The target was a BrnT family toxin from Treponema.

Target sequence: MTVFSSDDTCEWDSEKNLINIKKHHLSFETASKVFLDPLFLEIPDEEHSETEQRYQGFGNINGIAVVTVFYTERCSDGKERHRLISARGLDPQEKKAYDEFIKSYTGTN

Starting nanobody, numbered sequentially along the chain: EVQLVESGGGLVQAGGSLRLSCVASGIISDDYTMAWYRQPPGNERDWVATIKGRGTMYADSVKGRFTVSRDNAKNTLYLQMNSLEPEDTATYYCWDSEDKIWGQGTLVTVSS

Co-folded model of the target and the binder:
């Protein structure tokens, strides 16, 4: 069943959300806050694209935790939404790359 | 409607340098994420480098050799490629997060 986020910018399958909570200890409700991060970083996910273009995003949730989300873009009733597929914390290589990005973005040595 | 056009590819000897350009037909800004990808012959498209604002990140295989940069006044994304190796042979594509579009690609061939 498709569920919409409270600010109506995201959607997800409710059963996939339960699986993601069990597997990664992260709800799609919480993960969807990543799109509010002004430093949100989106890249195309060419390795996991099937019949629909997928994206991977990186960002901070409420200044507390950095997560990555996998999603597609959907449009219904003239409203564009991110459809979340999965969400998790960063692995070590992702964290290293993301930390380098943040350091260069902010200009800190 | 925005289009991305890559240029600057060609044939180069191993150890050489090339600078790729990607010109956007629309205005680009620091808020946009832009990226370089490459597709080696017979293989999938691989990530190379990403830029947002002055923030950058690179694939391990190109770190220290490639530099991504952007000139917003010229609506142009650059990839400076140094110390080129035969394994860098690929079609290079640029990508833009605002319109979620790809360029047509530019071929780089590195001979040994």
């Amino acid at each position: 069943m498709t569920v919409f986020s409270s600010d109506d910018t995201c959607e997800w399958d409710s059963e996939k959300n339960l699986i993601n909570i069990k597997k990664h200890h992260l709800s799609f409700e919480t993960a969807s806050k990543v799109f509010l991060d002004p430093l949100f970083l989106e890249i195309p996910d060419e390795e996991h694209s099937e019949t629909e273009q997928r994206y991977q995003g990186f960002g901070n949730i409420n200044g507390i935790a950095v997560v990555t989300v996998f999603y597609t873009e959907r449009c219904s009733d003239g409203k564009e939404r991110h459809r979340l597929i999965s969400a998790r914390g960063l692995d070590p290589q992702e964290k290293k790359a993301y930390d380098e990005f943040i350091k260069s973005y902010t200009g800190t040595n | 409607e925005v289009q991305l056009v890559e240029s600057g590819g060609g044939l180069v000897q191993a150890g050489g340098s090339l600078r790729l350009s990607c010109v956007a037909s629309g205005i680009i800004s620091d808020d946009y994420t832009m990226a370089w990808y490459r597709q080696p012959p017979g293989n999938e498209r691989d990530w190379v480098a990403t830029i947002k604002g002055r923030g950058t990140m690179y694939a391990d295989s190109v770190k220290g050799r490639f530099t991504v940069s952007r000139d917003n006044a010229k609506n142009t994304l650059y990839l400076q490629m140094n110390s080129l190796e035969p394994e860098d042979t690929a079609t290079y594509y640029c990508w833009d997060s605002e319109d979620k579009i790809w360029g047509q690609g530019t071929l780089v061939t590195v001979s040994s």

All structures and binding outcomes below were predicted by computer, and none was measured.

## Mutant 1

The nanobody mutations were Thr56 to Gly in CDR2 and Lys100 to Tyr in CDR3. The backbone of Thr56 had hydrogen-bonded to target Ser104, while Lys100 formed a salt bridge with target Glu42 and lay against Tyr55 and Glu73. The pair was predicted to be very harmful, leaving no reliable binding pose. Added flexibility or a bulky ring at an acidic patch may have been responsible.

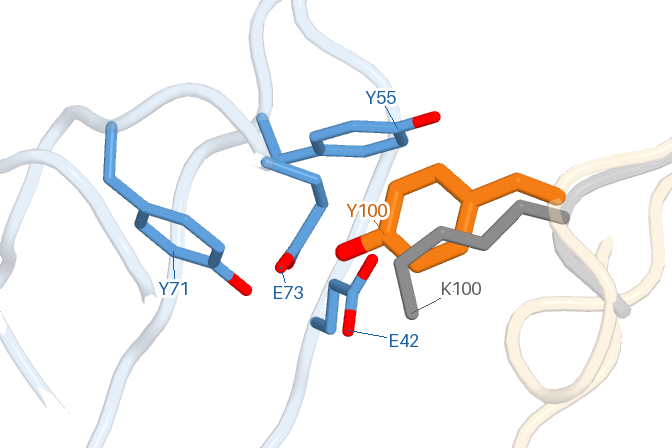
Lys100 to Tyr, overlaid on the parent pose near target Glu42, Tyr55 and Glu73, with the old side chain gray, the new one orange and target residues blue. Each close-up shows one of several predicted models, with close polar atoms joined by dashes; the text counts only contacts that most of the models share.

## Mutant 2

Thr56 to Glu was combined with Met57 to Ile. Beside Thr56 and its bond to target Ser104, Met57 had rested on target Leu41, Ala97 and Phe101. The predicted effect was severely harmful, and the complex could not be placed with confidence. Branched isoleucine may fit this hydrophobic surface less well than flexible methionine, although Glu56 could also have been responsible.

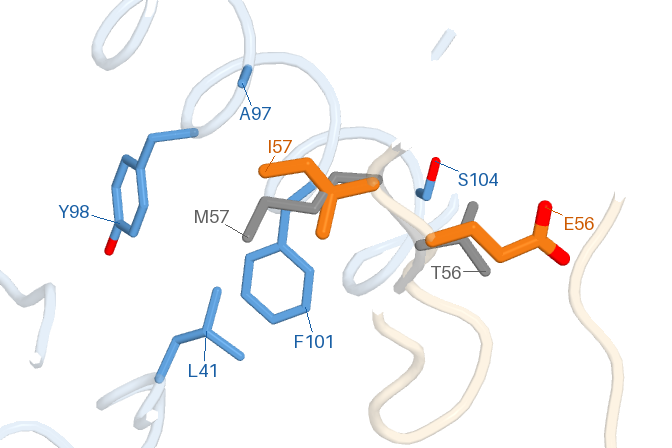
Met57 to Ile and Thr56 to Glu, near target Leu41, Ala97, Phe101 and Ser104.

## Mutant 3

This mutant carried Thr33 to Pro in CDR1, Thr56 to Lys, and Trp95 to Ser in CDR3. Thr33 had only grazed target residues 40 to 42 and Thr56 had bonded to target Ser104, whereas Trp95 covered target Glu42, Ile43, Pro44 and Tyr55. Together the mutations were predicted to be highly harmful, with no dependable pose. Removal of the broad indole ring was a plausible cause.

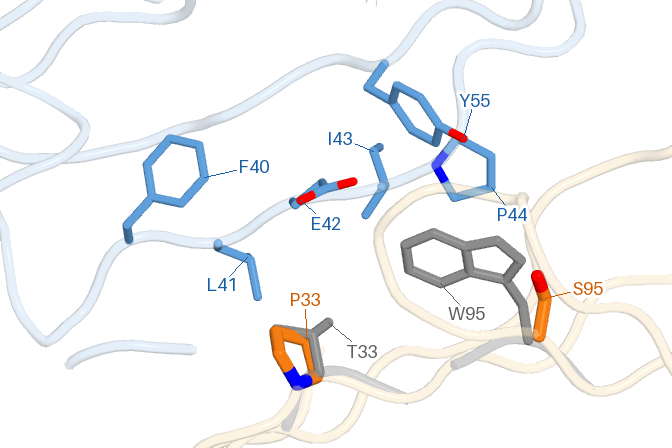
Trp95 to Ser and Thr33 to Pro, overlaid on the parent pose along target Phe40 to Pro44 and Tyr55.

## Mutant 4

CDR2 received Arg54 to Gln and Gly55 to Arg. Arg54 had lain against target Tyr105 and hydrogen-bonded to the backbone there and at Thr106; Gly55 skimmed target Phe101, Ser104 and Tyr105. The combination was predicted to be strongly harmful, and the pose became uncertain. A long side chain at position 55 may have crowded the target helix.

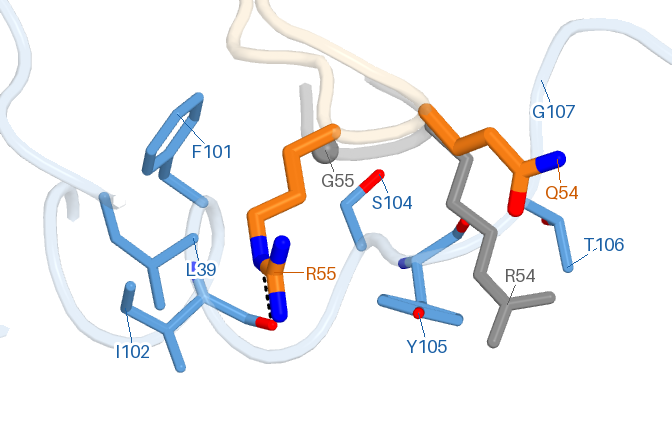
Gly55 to Arg and Arg54 to Gln, near target Leu39, Phe101, Ser104 and Tyr105.

## Mutant 5

Lys52 to Asn accompanied Arg54 to Lys. Lys52 had hydrogen-bonded to the backbone of target Pro38 and Phe40 while lying across Leu41 and Phe101, and Arg54 had engaged target Tyr105 and Thr106. This was predicted to be very harmful, yielding no credible pose. Asparagine was perhaps too short to replace Lys52, though the mutations were not separated.

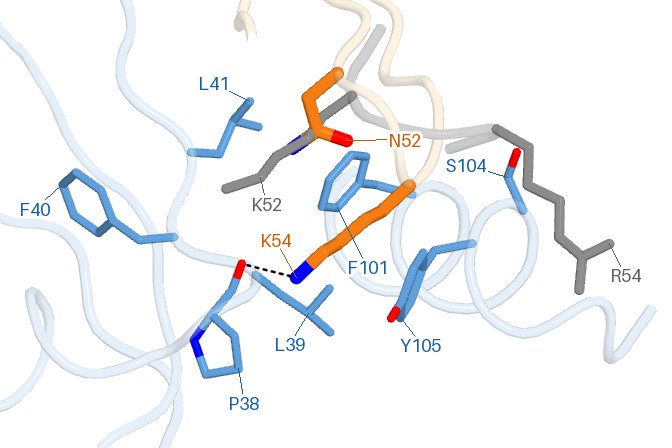
Lys52 to Asn and Arg54 to Lys, near target Pro38, Phe40, Phe101 and Tyr105.

## Mutant 6

The sole mutation was Gly55 to Asn, where the nanobody brushed target Phe101, Ser104 and Tyr105. It was predicted to be severely harmful, with no trustworthy pose. Since glycine made so little contact, its value probably lay in its small size or in the backbone angles it permits.

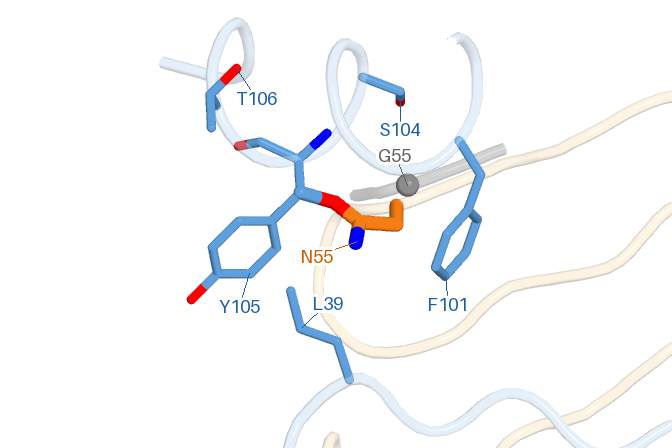
Gly55 to Asn, near target Phe101, Ser104 and Tyr105.

## Mutant 7

Arg54 to Ser was paired with Met57 to Leu. The old residues had touched target Tyr105 and Thr106, and target Leu41, Ala97 and Phe101, respectively. The prediction was strongly harmful, and no pose was well supported. Leucine, like isoleucine, is branched, so shape may matter at position 57, but Ser54 confounded that reading.

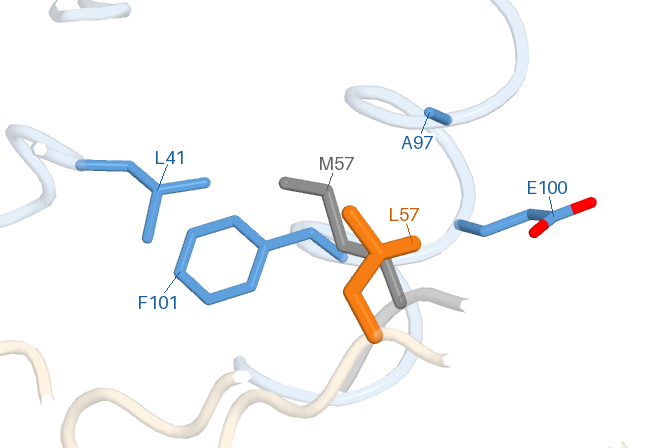
Met57 to Leu, near target Leu41, Ala97, Glu100 and Phe101.

## Mutant 8

The mutations were Tyr58 to His in CDR2 and Lys100 to Gln. Tyr58 had made no persistent contact, whereas Lys100 paired with target Glu42. The combination was predicted to be helpful and became the parent sequence. His58 hydrogen-bonded to target Glu100 through both backbone and side chain, and Gln100 hydrogen-bonded to target Glu42 and Glu73. Framework Asp60 also gained a salt bridge with target Lys96. The added polar contacts probably accounted for the gain.

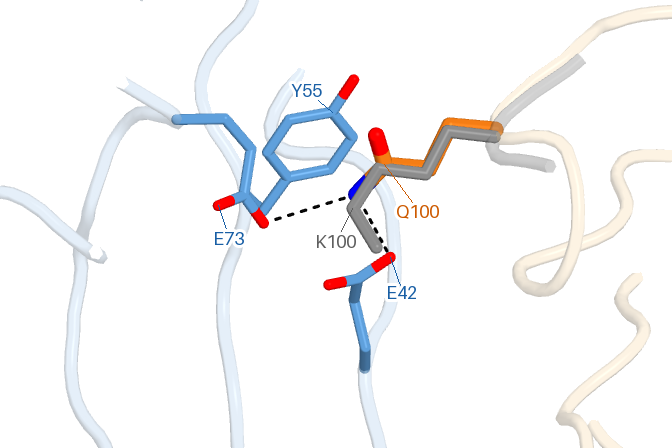
Lys100 to Gln, near target Glu42, Tyr55 and Glu73.

## Mutant 9

Lys52 to Phe replaced the residue linking the backbone of target Pro38 and Phe40 with Leu41 and Phe101. This single mutation was predicted to be highly harmful, and no convincing pose remained. A phenyl ring cannot donate hydrogen bonds to backbone carbonyls, which suggested that hydrophobic contact alone was insufficient here.

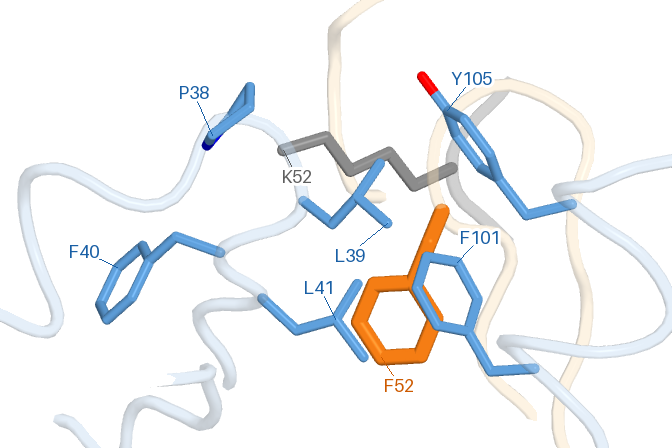
Lys52 to Phe, overlaid on the parent pose near target Pro38, Phe40, Leu41 and Phe101.

## Mutant 10

Glu98 to Gln altered a CDR3 residue with no lasting target contact. It was predicted to be helpful and entered the parent sequence. Gln98 made no lasting contact either, so contacts did not explain the result. Removing a negative charge may have eased longer-range repulsion from the target's glutamates.

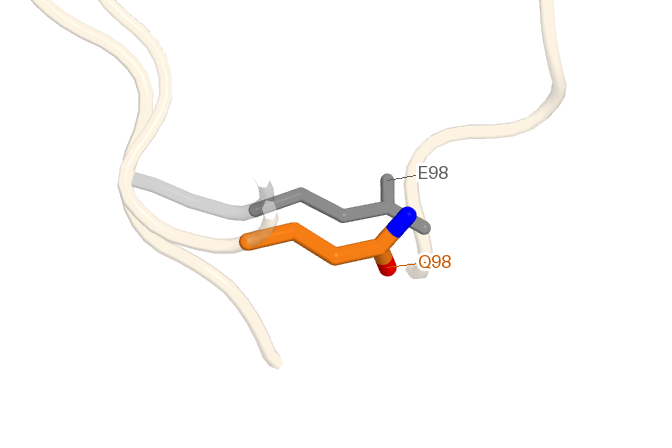
Glu98 to Gln, with no target residue close enough to be drawn.

## Mutant 11

Trp95 to Gly removed the side chain covering target Glu42, Ile43, Pro44 and Tyr55. On its own it was predicted to be very harmful, leaving the pose unresolved. As with serine in mutant 3, a small residue presumably left this strand surface uncovered.

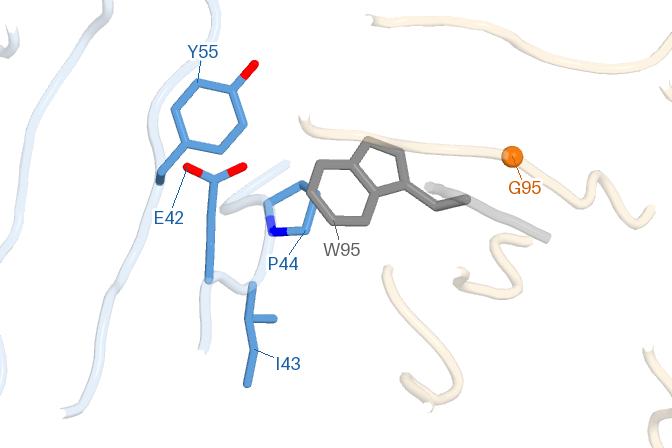
Trp95 to Gly, near target Glu42, Ile43, Pro44 and Tyr55.

## Mutant 12

Gln100 to Lys restored the starting residue where glutamine had hydrogen-bonded to target Glu42 and Glu73. The reversal was predicted to be harmless but offered no gain, so Gln100 stayed. The salt bridge with target Glu42 returned, while Lys52 lost a contact with target Leu39. Either hydrogen-bond donor appeared adequate, pointing to His58 as the likelier source of the gain in mutant 8.

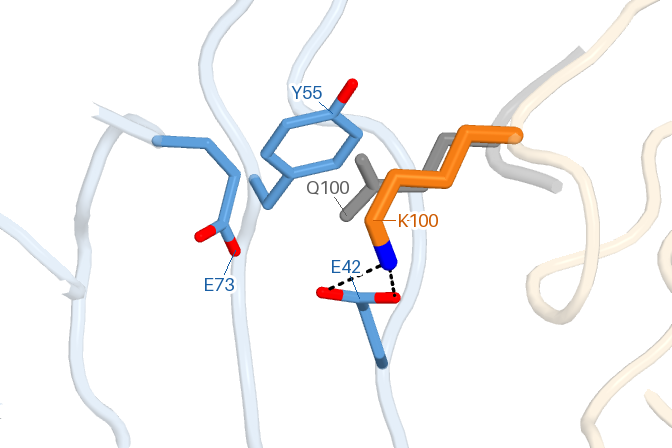
Gln100 to Lys, near target Glu42, Tyr55 and Glu73.

## Mutant 13

Thr33 to Asn was combined with Thr50 to Val and Arg54 to Pro in CDR2. In the parent sequence, Thr33 hydrogen-bonded to the backbone of target Glu42, Thr50 grazed target Ile43, and Arg54 lay against target Tyr105 and bonded to its backbone. The set was predicted to be helpful and was carried forward.

Asn33 kept the backbone bond and, like Val50, now touched target Leu41. Pro54 still rested on target Tyr105, without the hydrogen bond. Asp60 gained a hydrogen bond to target Gln93, while Lys52 and Gln100 lost packing against target Leu39 and Glu42, respectively. Better burial of Leu41 or a stiffer loop may have contributed, but no mutation was isolated. Arg54 was evidently replaceable in this setting.

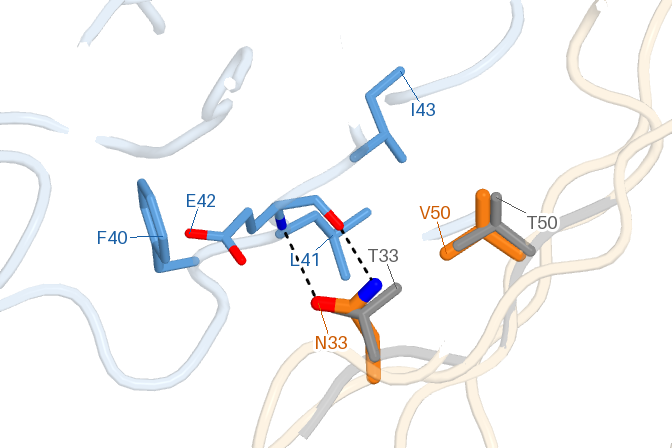
Thr33 to Asn and Thr50 to Val, near target Phe40, Leu41, Glu42 and Ile43.

## Mutant 14

Ser97 to Thr added a methyl group to a CDR3 residue resting on target Glu42. It was predicted to be harmful and was dropped. Thr97 gained a hydrogen bond to that residue's backbone, but Trp95 lost contact with target Glu42 and Ile43, and Asp60 lost its bond to target Gln93. The extra bulk may have displaced more valuable contacts.

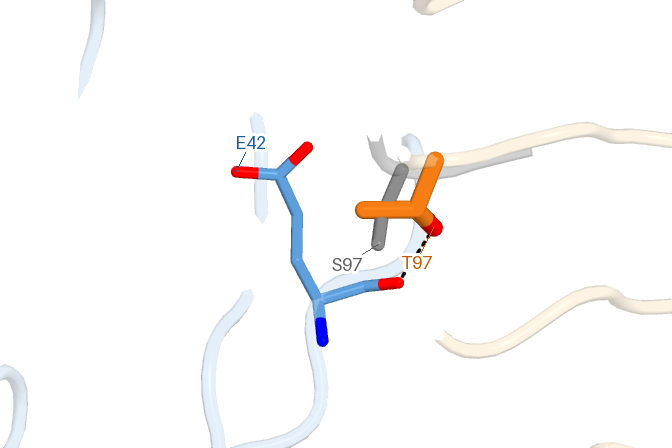
Ser97 to Thr, beside target Glu42.

## Mutant 15

The mutations were Asn33 to Arg, Thr56 to Glu and Ser97 to Asp. Asn33 had touched target Leu41 and Glu42, the Thr56 backbone had bonded to target Phe101 and Ser104, and Ser97 had rested on target Glu42. The result was predicted to be severely harmful, without a reliable pose. Crowding by Arg33 or repulsion between Asp97 and target Glu42 was plausible, and Glu56 had also appeared in mutant 2.

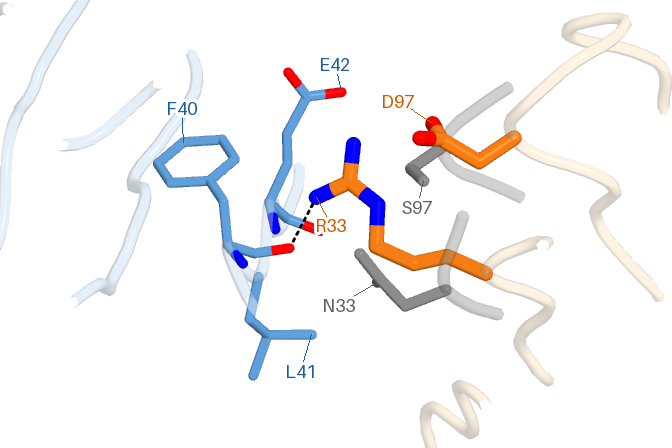
Asn33 to Arg and Ser97 to Asp, near target Phe40, Leu41 and Glu42.

## Mutant 16

Gly55 to Tyr was combined with His58 to Tyr and Gln100 to Glu. Gly55 had skimmed the target helix, His58 had bonded to target Glu100, and Gln100 to target Glu42 and Glu73. The mutant was predicted to be strongly harmful and was discarded.

Tyr55 of the nanobody reached target Leu39, Phe101, Ile102 and Tyr105, and Arg45 paired with target Glu46. However, Tyr58 made no stable contact, and the new glutamate faced like charges at target Glu42 and Glu73. Nanobody Tyr37, Trp47 and Val50 also lost interactions. Repulsion and a shifted fit probably outweighed the added contacts.

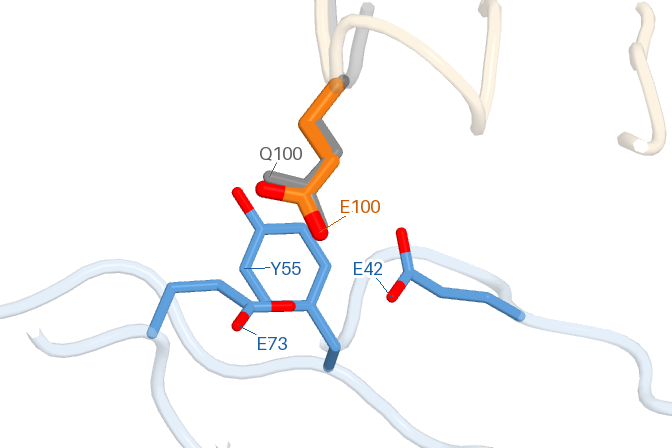
Gln100 to Glu, near target Glu42, Tyr55 and Glu73.

## What the predictions favored

The best design was mutant 13, which carried Asn33, Val50, Pro54, His58, Gln98 and Gln100. It had a confidently modelled interface and was predicted to bind far better than the starting nanobody.

Final sequence: EVQLVESGGGLVQAGGSLRLSCVASGIISDDYNMAWYRQPPGNERDWVAVIKGPGTMHADSVKGRFTVSRDNAKNTLYLQMNSLEPEDTATYYCWDSQDQIWGQGTLVTVSS

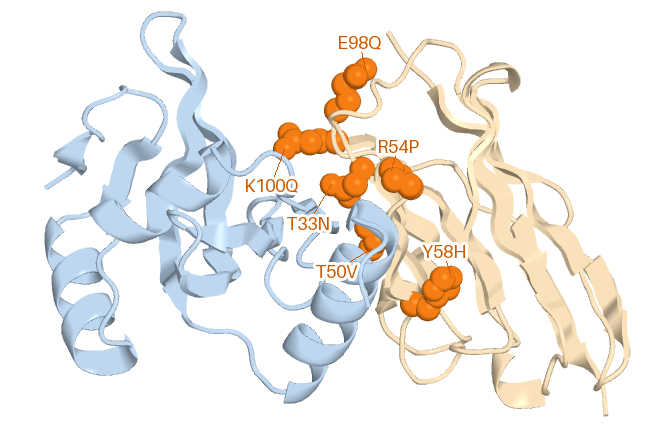
The final complex, with the target pale blue, the nanobody pale orange and side chains that differ from the start as orange spheres.

Along the target strand from Leu41 to Pro44, the predictions favored a large aromatic residue, nanobody Trp95, with a small neighbor, Ser97. Framework Tyr37 and Trp102 flanked target Pro44, while Asn33 and Val50 covered target Leu41. The target's acidic Glu42 and Glu73 suited glutamine or lysine at nanobody position 100, and neutral glutamine was preferred to glutamate at 98.

At the target helix and neighboring loop, the predictions favored the long donor Lys52 and side-chain-free Gly55. Thr56 and Met57 were also best retained, although neither was mutated alone, and Pro54 was accommodated against target Tyr105. Nanobody His58 and Lys63 complemented target Glu100, and Asp60 complemented target Lys96.

The predictions argued against shrinking Trp95, replacing Lys52 with a nonpolar ring, adding a side chain at position 55 or enlarging Ser97. Less directly, they also disfavored acidic residues facing the target's Glu42 and Glu73.